Shaping a nanobody to a charged helical face

A helical surface that mixes leucines with glutamates and arginines poses a problem of matching: a binder must cover the greasy patches without stranding the charges beside them. The target here is a bacterial four helix bundle protein, and the binder is a nanobody. All structures and binding outcomes below come from computation, not experiment.

The target sequence is: MRDKPHTKGVNLPFRFEGLEIWQRAREFSAKIHDMTTKFPRQELYALTDQINRASDAVALLIAEGSGLQTDALFSHRLGLAVGEVFEVVSGSFLAHDRKYITAEQQAEIYEWGDALARKINAFRKTLK

The starting nanobody is: QVQLQESGGGSVQAGGSLRLSCVASGSTRTFFLMDWYRQAPGKQRELVAGILDHGNAAYGDFVKGRFTISRDNAKNTVYLQMDSLKPEDTAVYYCAALEVLGGSGLERYWGHGTQVTVSS

Predicted structure:
């Protein structure tokens, strides 16, 4: 537990730390990075890099957007974030086609991505 | 040291077009995200458009298809093509860039701004 990041309830944490969509995006990124560890070295600066970058971008866009001054600005970043989720899901089809992951693994990524994108879009509808 | 410099602003009649450019210097890395913001006197700064390093882009609702953001990573340059300009587009336009630093750091840089004036 000493290495775990701390959130102090009395000290005001960053807004994004309280957002479920941000926590889900972190989990999504971690799952994707775990999946791509099995990809062959020839993909290191190709498919591996592309998928990992997109998965990280989801959490980064939510965090950065939550610090912007207006809901319109935040909604804009969330739109970009959904696009990155779609890129990861598309990449999972490519990974399966190249036999880097199983059909079951690809189906999990598909379900995680669909659920995450739906949550981000539902959150966007609460913004004005 | 990263510096952003906008250009291409000026005066134009309503219905006209302008193309803004913003060149980044002092970094050899591709920026994660580049934006155009604008600020009219007495108003809050608002996001016009943003574009990720691989080209995925999004726009503020007020743009309504009139503006197009693009970037050239080889030149560290972001562009804003503004068509069908209206007097309410009059503002100072700012370039911004977001860099992902080693580890997990994020750093935002701002340009100095370029004036766009649209006459009715």
């Amino acid at each position: 537990m000493r290495d775990k990041p701390h959130t102090k309830g009395v000290n005001l944490p960053f807004r994004f730390e309280g957002l479920e969509i941000w926590q889900r995006a972190r989990e999504f990124s971690a799952k994707i990075h775990d999946m791509t560890t099995k990809f062959p070295r020839q993909e290191l600066y190709a498919l591996t890099d592309q998928i990992n970058r997109a998965s990280d971008a989801v959490a980064l866009l939510i965090a950065e957007g939550s610090g912007l001054q207006t809901d319109a600005l935040f909604s804009h970043r969330l739109g970009l974030a959904v696009g990155e989720v779609f890129e990861v899901v598309s990449g999972s089809f490519l990974a399966h086609d190249r036999k880097y992951i199983t059909a079951e693994q690809q189906a999990e990524i598909y379900e995680w991505g669909d659920a995450l994108a739906r949550k981000i879009n539902a959150f966007r509808k609460t913004l004005k | 040291q990263v510096q952003l410099q906008e250009s291409g602003g000026g005066s134009v009649q309503a219905g006209g077009s302008l193309r803004l450019s913003c060149v980044a210097s002092g970094s050899t890395r591709t920026f994660f995200l580049m934006d155009w913001y604008r600020q009219a006197p007495g108003k809050q700064r608002e996001l016009v458009a943003g574009i990720l390093d691989h080209g995925n882009a999004a726009y503020g609702d007020f743009v309504k298809g009139r503006f197009t953001i693009s970037r050239d990573n080889a030149k560290n340059t972001v562009y804003l093509q503004m068509d069908s300009l209206k007097p309410e587009d009059t503002a100072v336009y700012y370039c911004a860039a977001l860099e992902v630093l080693g580890g997990s750091g994020l750093e935002r840089y701002w340009g100095h701004g370029t004036q766009v004036t649209v006459s009715s």

Numbering runs sequentially along each chain, not by an antibody scheme. Each variant is built on the best design so far, the baseline, and compared with it.

The first swap is H54R in CDR2, where the histidine hydrogen-bonds to target Glu84 and Glu87. Introducing it leaves predicted affinity about the same, so the baseline stands. The arginine forms salt bridges with both glutamates and touches target Ala54, but the cost of shedding water may offset the gain.

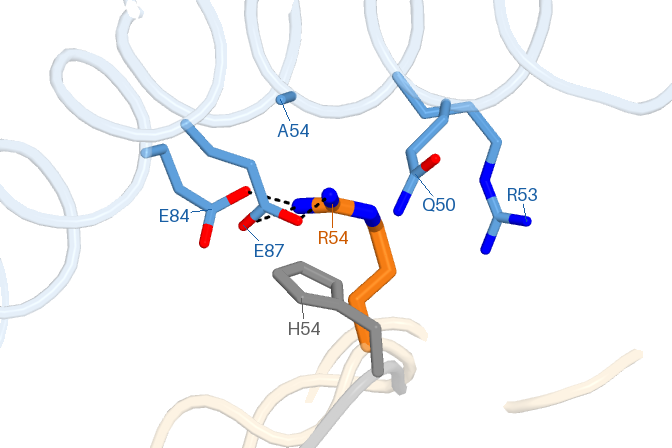
H54R near target Ala54, Glu84 and Glu87, with the old side chain gray, the new one orange and target residues blue. Only one of the repeated predictions is pictured each time, with dashes for its possible hydrogen bonds; the text counts only contacts that most of the models share.

N56R, also in CDR2, replaces an asparagine that hydrogen-bonds to target Glu84. The prediction classes it as affinity-enhancing, and it becomes the baseline. Arg56 pairs with the target's Glu84 and Glu87, lies against Leu80 and Gly83, and hydrogen-bonds to the Gly83 backbone. Its length probably lets it combine charge pairing with surface coverage.

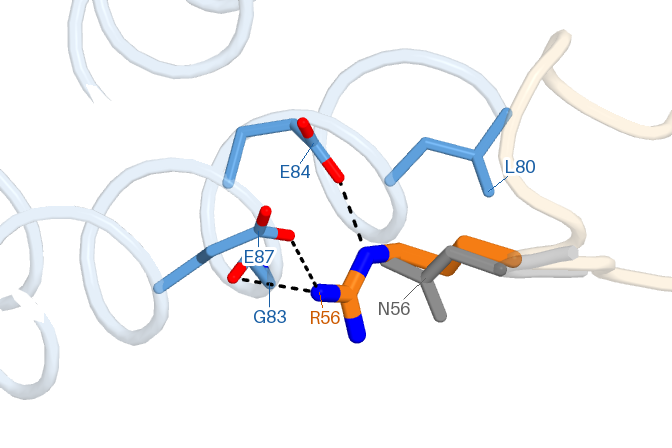
N56R beside target Leu80, Gly83, Glu84 and Glu87.

In CDR3, L106W enlarges a leucine that only grazes target Leu60. Once it is introduced, the modelled interaction persists about unaltered, and the swap is dropped. The tryptophan reaches target Pro5, Ala63 and Glu64, while binder Glu107 pairs with target Lys4 and binder Arg108 meets target Asp3. More contacts need not mean a better design.

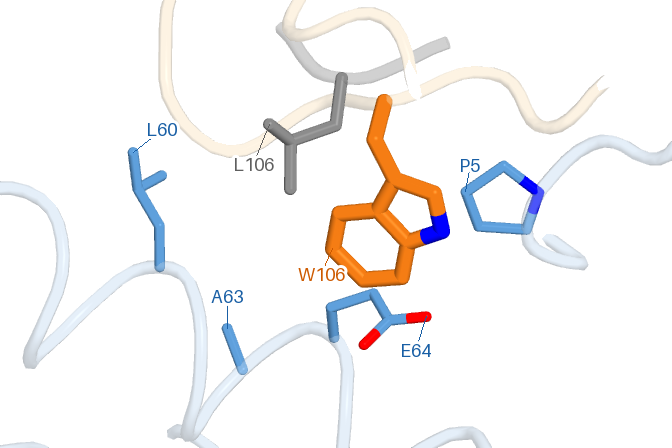
L106W with target Pro5, Leu60, Ala63 and Glu64.

R108F removes a CDR3 arginine that forms a salt bridge with target Glu64 but sits near the like-charged target Arg77. According to the structural model, it greatly decreases binding, and it is discarded. The binder can no longer be placed reliably. A bulky nonpolar ring may sit badly among these charges.

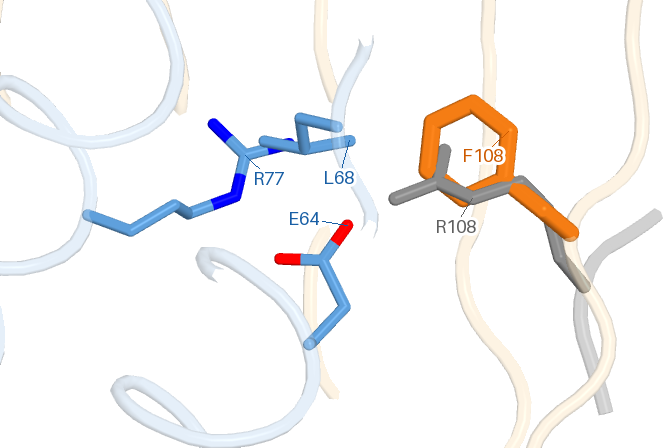
R108F near target Glu64, Leu68 and Arg77.

R108T puts a small polar residue in place of the same Glu64 partner. Predicted binding worsens, so the arginine stays. Threonine makes no lasting contact with the target. The lost salt bridge may contribute, though the branched side chain could also disturb the loop.

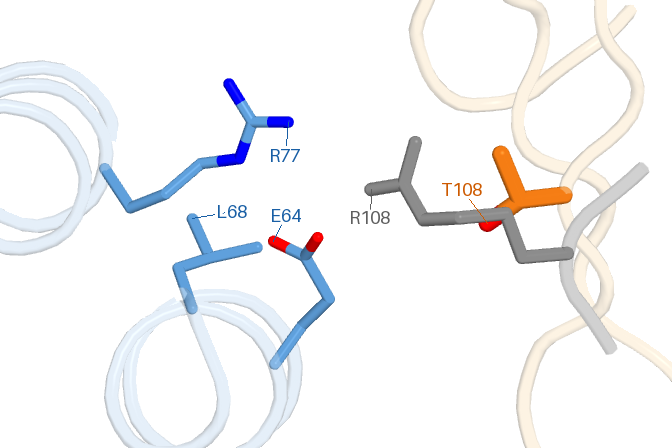
R108T near target Glu64, Leu68 and Arg77.

F32D changes the CDR1 phenylalanine that rests on target Ala57, Leu60 and Leu61. Once it is made, the binder is expected to grip far more loosely, and the baseline is kept. No dependable binding geometry emerges, plausibly because a carboxylate gives up water on this nonpolar patch and gets nothing back.

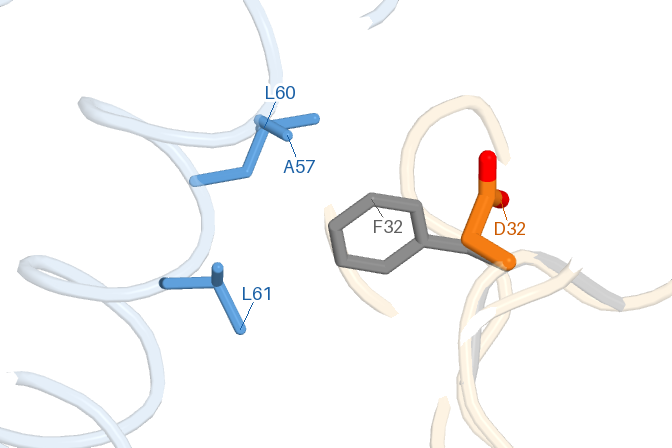
F32D, laid onto the earlier design's pose, with target Ala57, Leu60 and Leu61.

F32Y adds just a hydroxyl to the ring covering that patch. Introducing it sharply lowers predicted affinity, so it too is set aside. The model again cannot settle on a complex, suggesting that the site lacks either room or a partner for the hydroxyl.

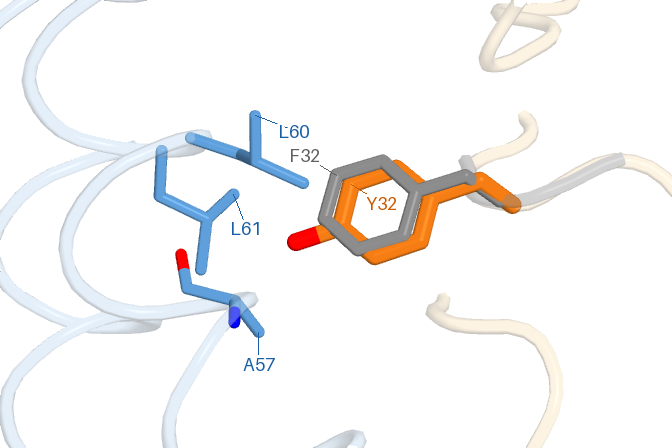
F32Y with target Ala57, Leu60 and Leu61.

H54S shortens the histidine that bonds to target Glu84 and Glu87. It is classed as affinity-neutral in the prediction and is not adopted. Serine only brushes Glu84, so the histidine's bonds seem dispensable, perhaps because binder Arg56 already engages both acids.

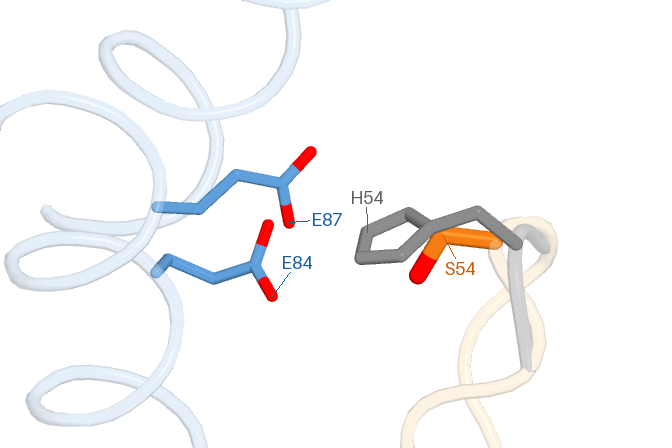
H54S beside target Glu84 and Glu87.

S104G trims a CDR3 serine with no consistent target contact. Once it is introduced, the computed interaction is essentially unchanged, as is the baseline. The glycine makes only glancing contact with target Leu60, so this position probably contributes little.

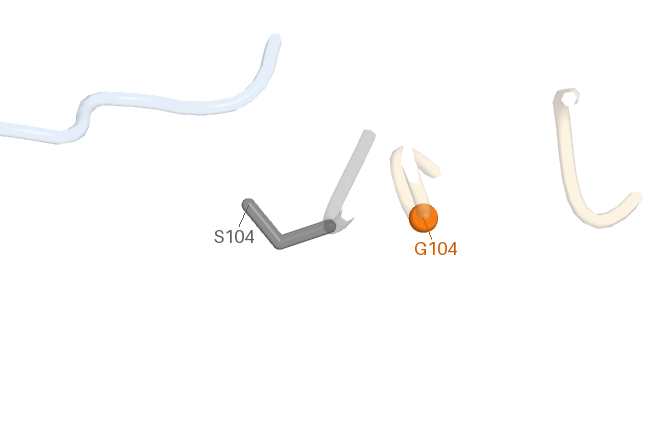
S104G, with no target residue close enough to be drawn.

L33A cuts back the CDR1 leucine lying against target Arg77. According to the model, binding falls steeply, and leucine is retained. The variant has no trustworthy placement. Arginine has a long hydrocarbon stem, and the leucine likely covers it in a way alanine cannot.

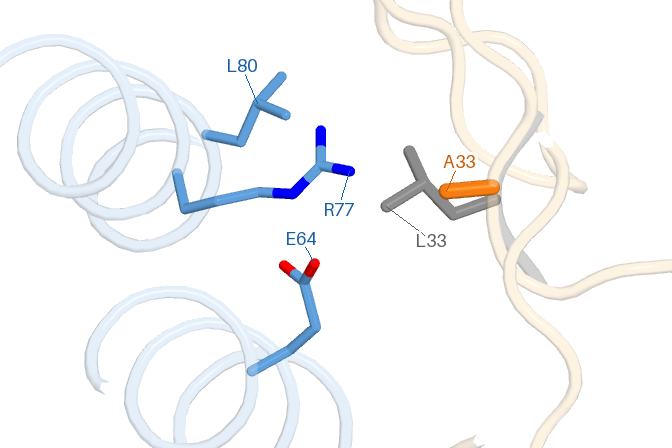
L33A near target Glu64, Arg77 and Leu80.

The next variant combines F32I and R108K, changing the ring on target Ala57, Leu60 and Leu61 and the partner of target Glu64. Predicted binding worsens greatly, and neither swap is kept. Lysine preserves the salt bridge, but isoleucine touches only Ala57. Binder Tyr37 gains a hydrogen bond to target Arg77, while binder His54 loses one to target Glu87. Uncovering the leucines is a plausible cause, though the swaps are not separated.

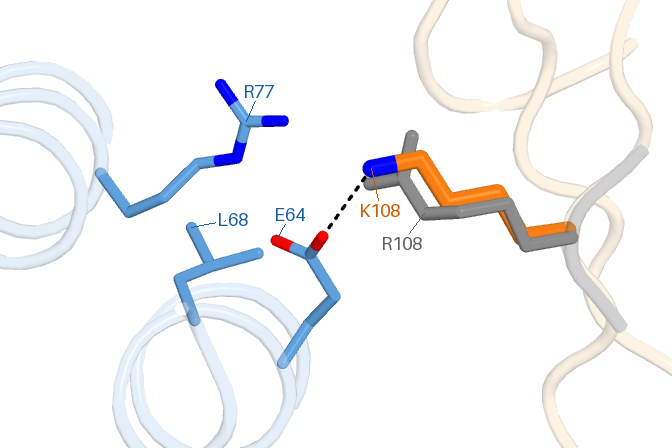
R108K near target Glu64, Leu68 and Arg77.

F32E offers a longer acid to the target's Ala57, Leu60 and Leu61 in place of the ring. With it, the binder is expected to hold on far more weakly, so phenylalanine remains. As with aspartate, no convincing complex forms, which fits a patch poorly suited to charge.

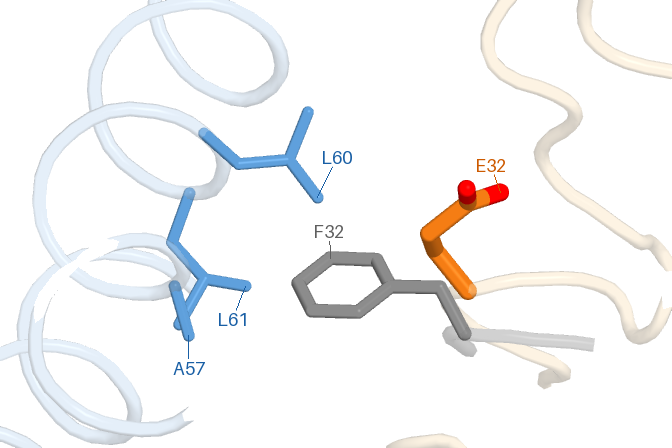
F32E with target Ala57, Leu60 and Leu61.

A57T and A58D come together in CDR2. Binder Ala57 skims target Leu80, while binder Ala58 touches target His76 and Leu80 and makes a backbone hydrogen bond to His76. Introducing the pair lowers predicted affinity, and both are dropped. Thr57 still only skims Leu80, and Asp58 touches both residues and hydrogen-bonds to His76. Binder Tyr37 gains a bond to target Arg77, but framework Leu47 loses target Leu73. A charge beside Leu80 may be costly, though either swap could be responsible.

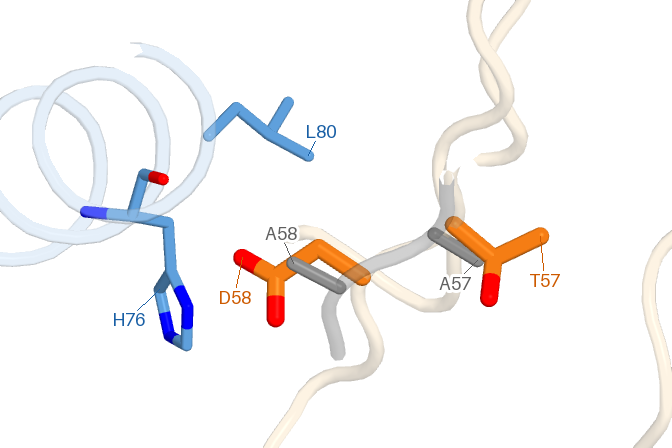
A57T and A58D beside target His76 and Leu80.

H54R returns alongside L106M, replacing the histidine bonded to target Glu84 and Glu87 and the leucine grazing target Leu60. The prediction rates this variant affinity-enhancing, and both swaps join Arg56 in the baseline. Arg54 bridges to both glutamates and touches target Arg53 and Ala54, while Met106 settles against target Leu60 and Glu64. Methionine's flexibility may improve the fit, but it is never tried alone, and H54R was neutral on an earlier baseline, so the credit belongs to the pair.

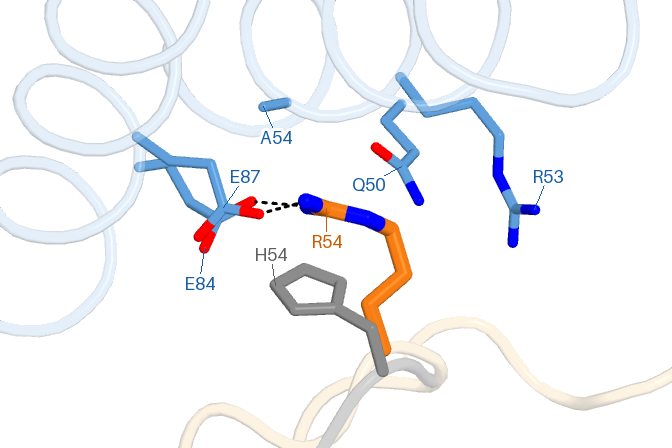
H54R with target Arg53, Ala54, Glu84 and Glu87.

G50T adds a side chain to a CDR2 glycine that scarcely meets target His76. Once it is introduced, the modelled interaction strengthens, and this becomes the baseline. Thr50 hydrogen-bonds to target His76 and Arg77 and nestles against His76 and Leu80, although binder Ala58 loses its hold on His76. Threonine probably fills a gap whose mixed lining suits both a hydroxyl and a methyl.

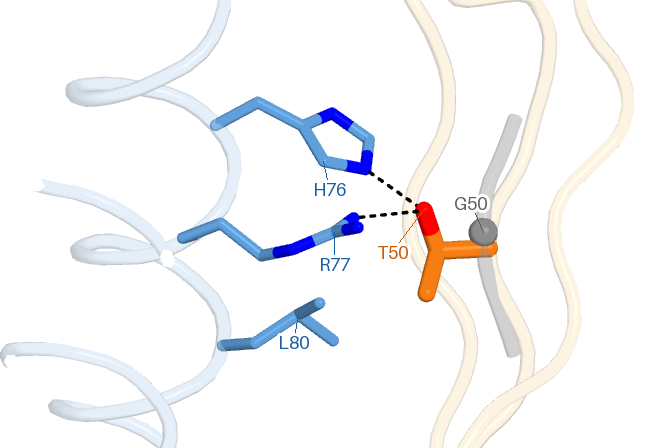
G50T among target His76, Arg77 and Leu80.

R108G removes the side chain paired with target Glu64 and close to target Arg77. According to the model, binding is about unaffected, and the arginine stays. Glycine has no persistent contact, so the salt bridge is not essential on this baseline. Relief of repulsion may offset its loss, but the contacts do not explain why threonine fared worse on the earlier baseline.

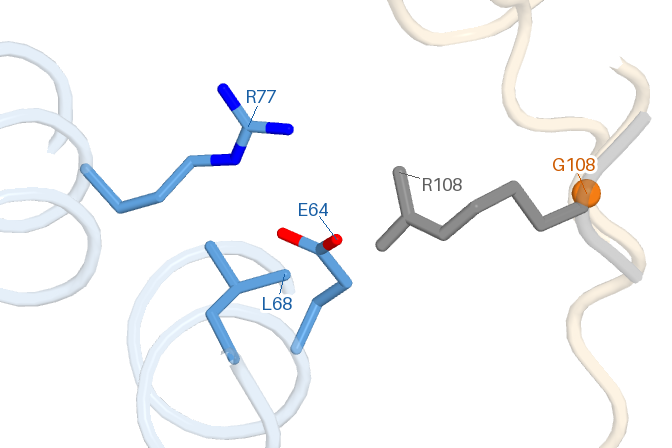
R108G near target Glu64, Leu68 and Arg77.

L33Y with R108Q alters the leucine against target Arg77 and the arginine paired with target Glu64. Predicted binding worsens markedly, and neither is carried forward. Tyr33 touches and hydrogen-bonds to both target residues, while Gln108 finds no stable partner. The ring may crowd the site, but the contacts alone do not account for the drop.

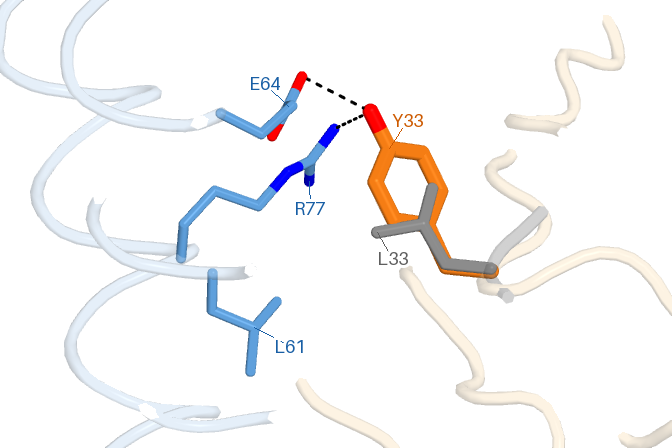
L33Y with target Leu61, Glu64 and Arg77.

R56Y with R108E replaces two arginines, one paired with target Glu84 and Glu87, the other with target Glu64. Once these swaps are made, the binder is expected to grip much more loosely, and the baseline stands. Tyr56 just brushes target Gly83, and Glu108 has no regular contact. Losing both sets of salt bridges is the likely cost, though its division is unknown.

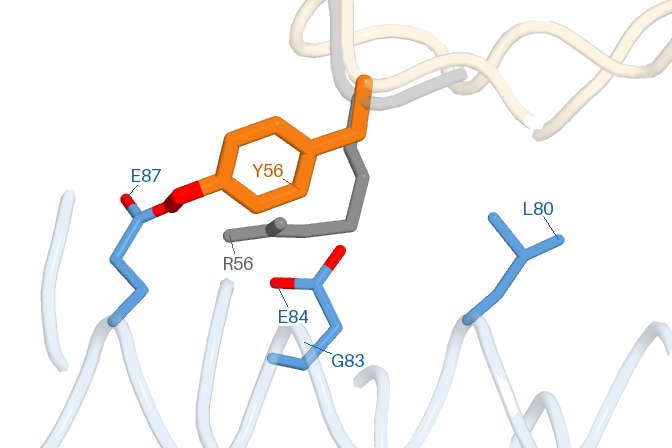
R56Y beside target Leu80, Gly83, Glu84 and Glu87.

The best design overall carries G50T, H54R, N56R and L106M. It is predicted to bind far better than the start, with a confidently modelled interface.

Its sequence is: QVQLQESGGGSVQAGGSLRLSCVASGSTRTFFLMDWYRQAPGKQRELVATILDRGRAAYGDFVKGRFTISRDNAKNTVYLQMDSLKPEDTAVYYCAALEVLGGSGMERYWGHGTQVTVSS

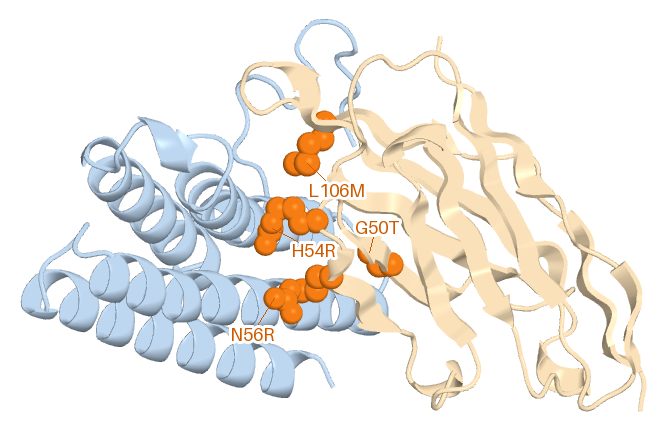
The whole final complex, with the target pale blue, the binder pale orange and side chains that differ from the start as orange spheres.

The predictions favor a binder that keeps Phe32 on the target's Ala57, Leu60 and Leu61, and Leu33 against target Arg77. Around that core they favor a long, positive side chain at binder position 56 for target Glu84 and Glu87, and threonine at 50 for target His76, Arg77 and Leu80. Arg54 and Met106 help as a pair, while position 104 appears to matter little. Binder Asp35 and Asp53 pair with target Arg77 and Arg53, and binder Leu47 and Leu52 cover target leucines, but these go untested. The predictions argue against acids or even an added hydroxyl at 32, shrinking 33 to alanine, and phenylalanine or threonine at 108, where arginine or glycine serves.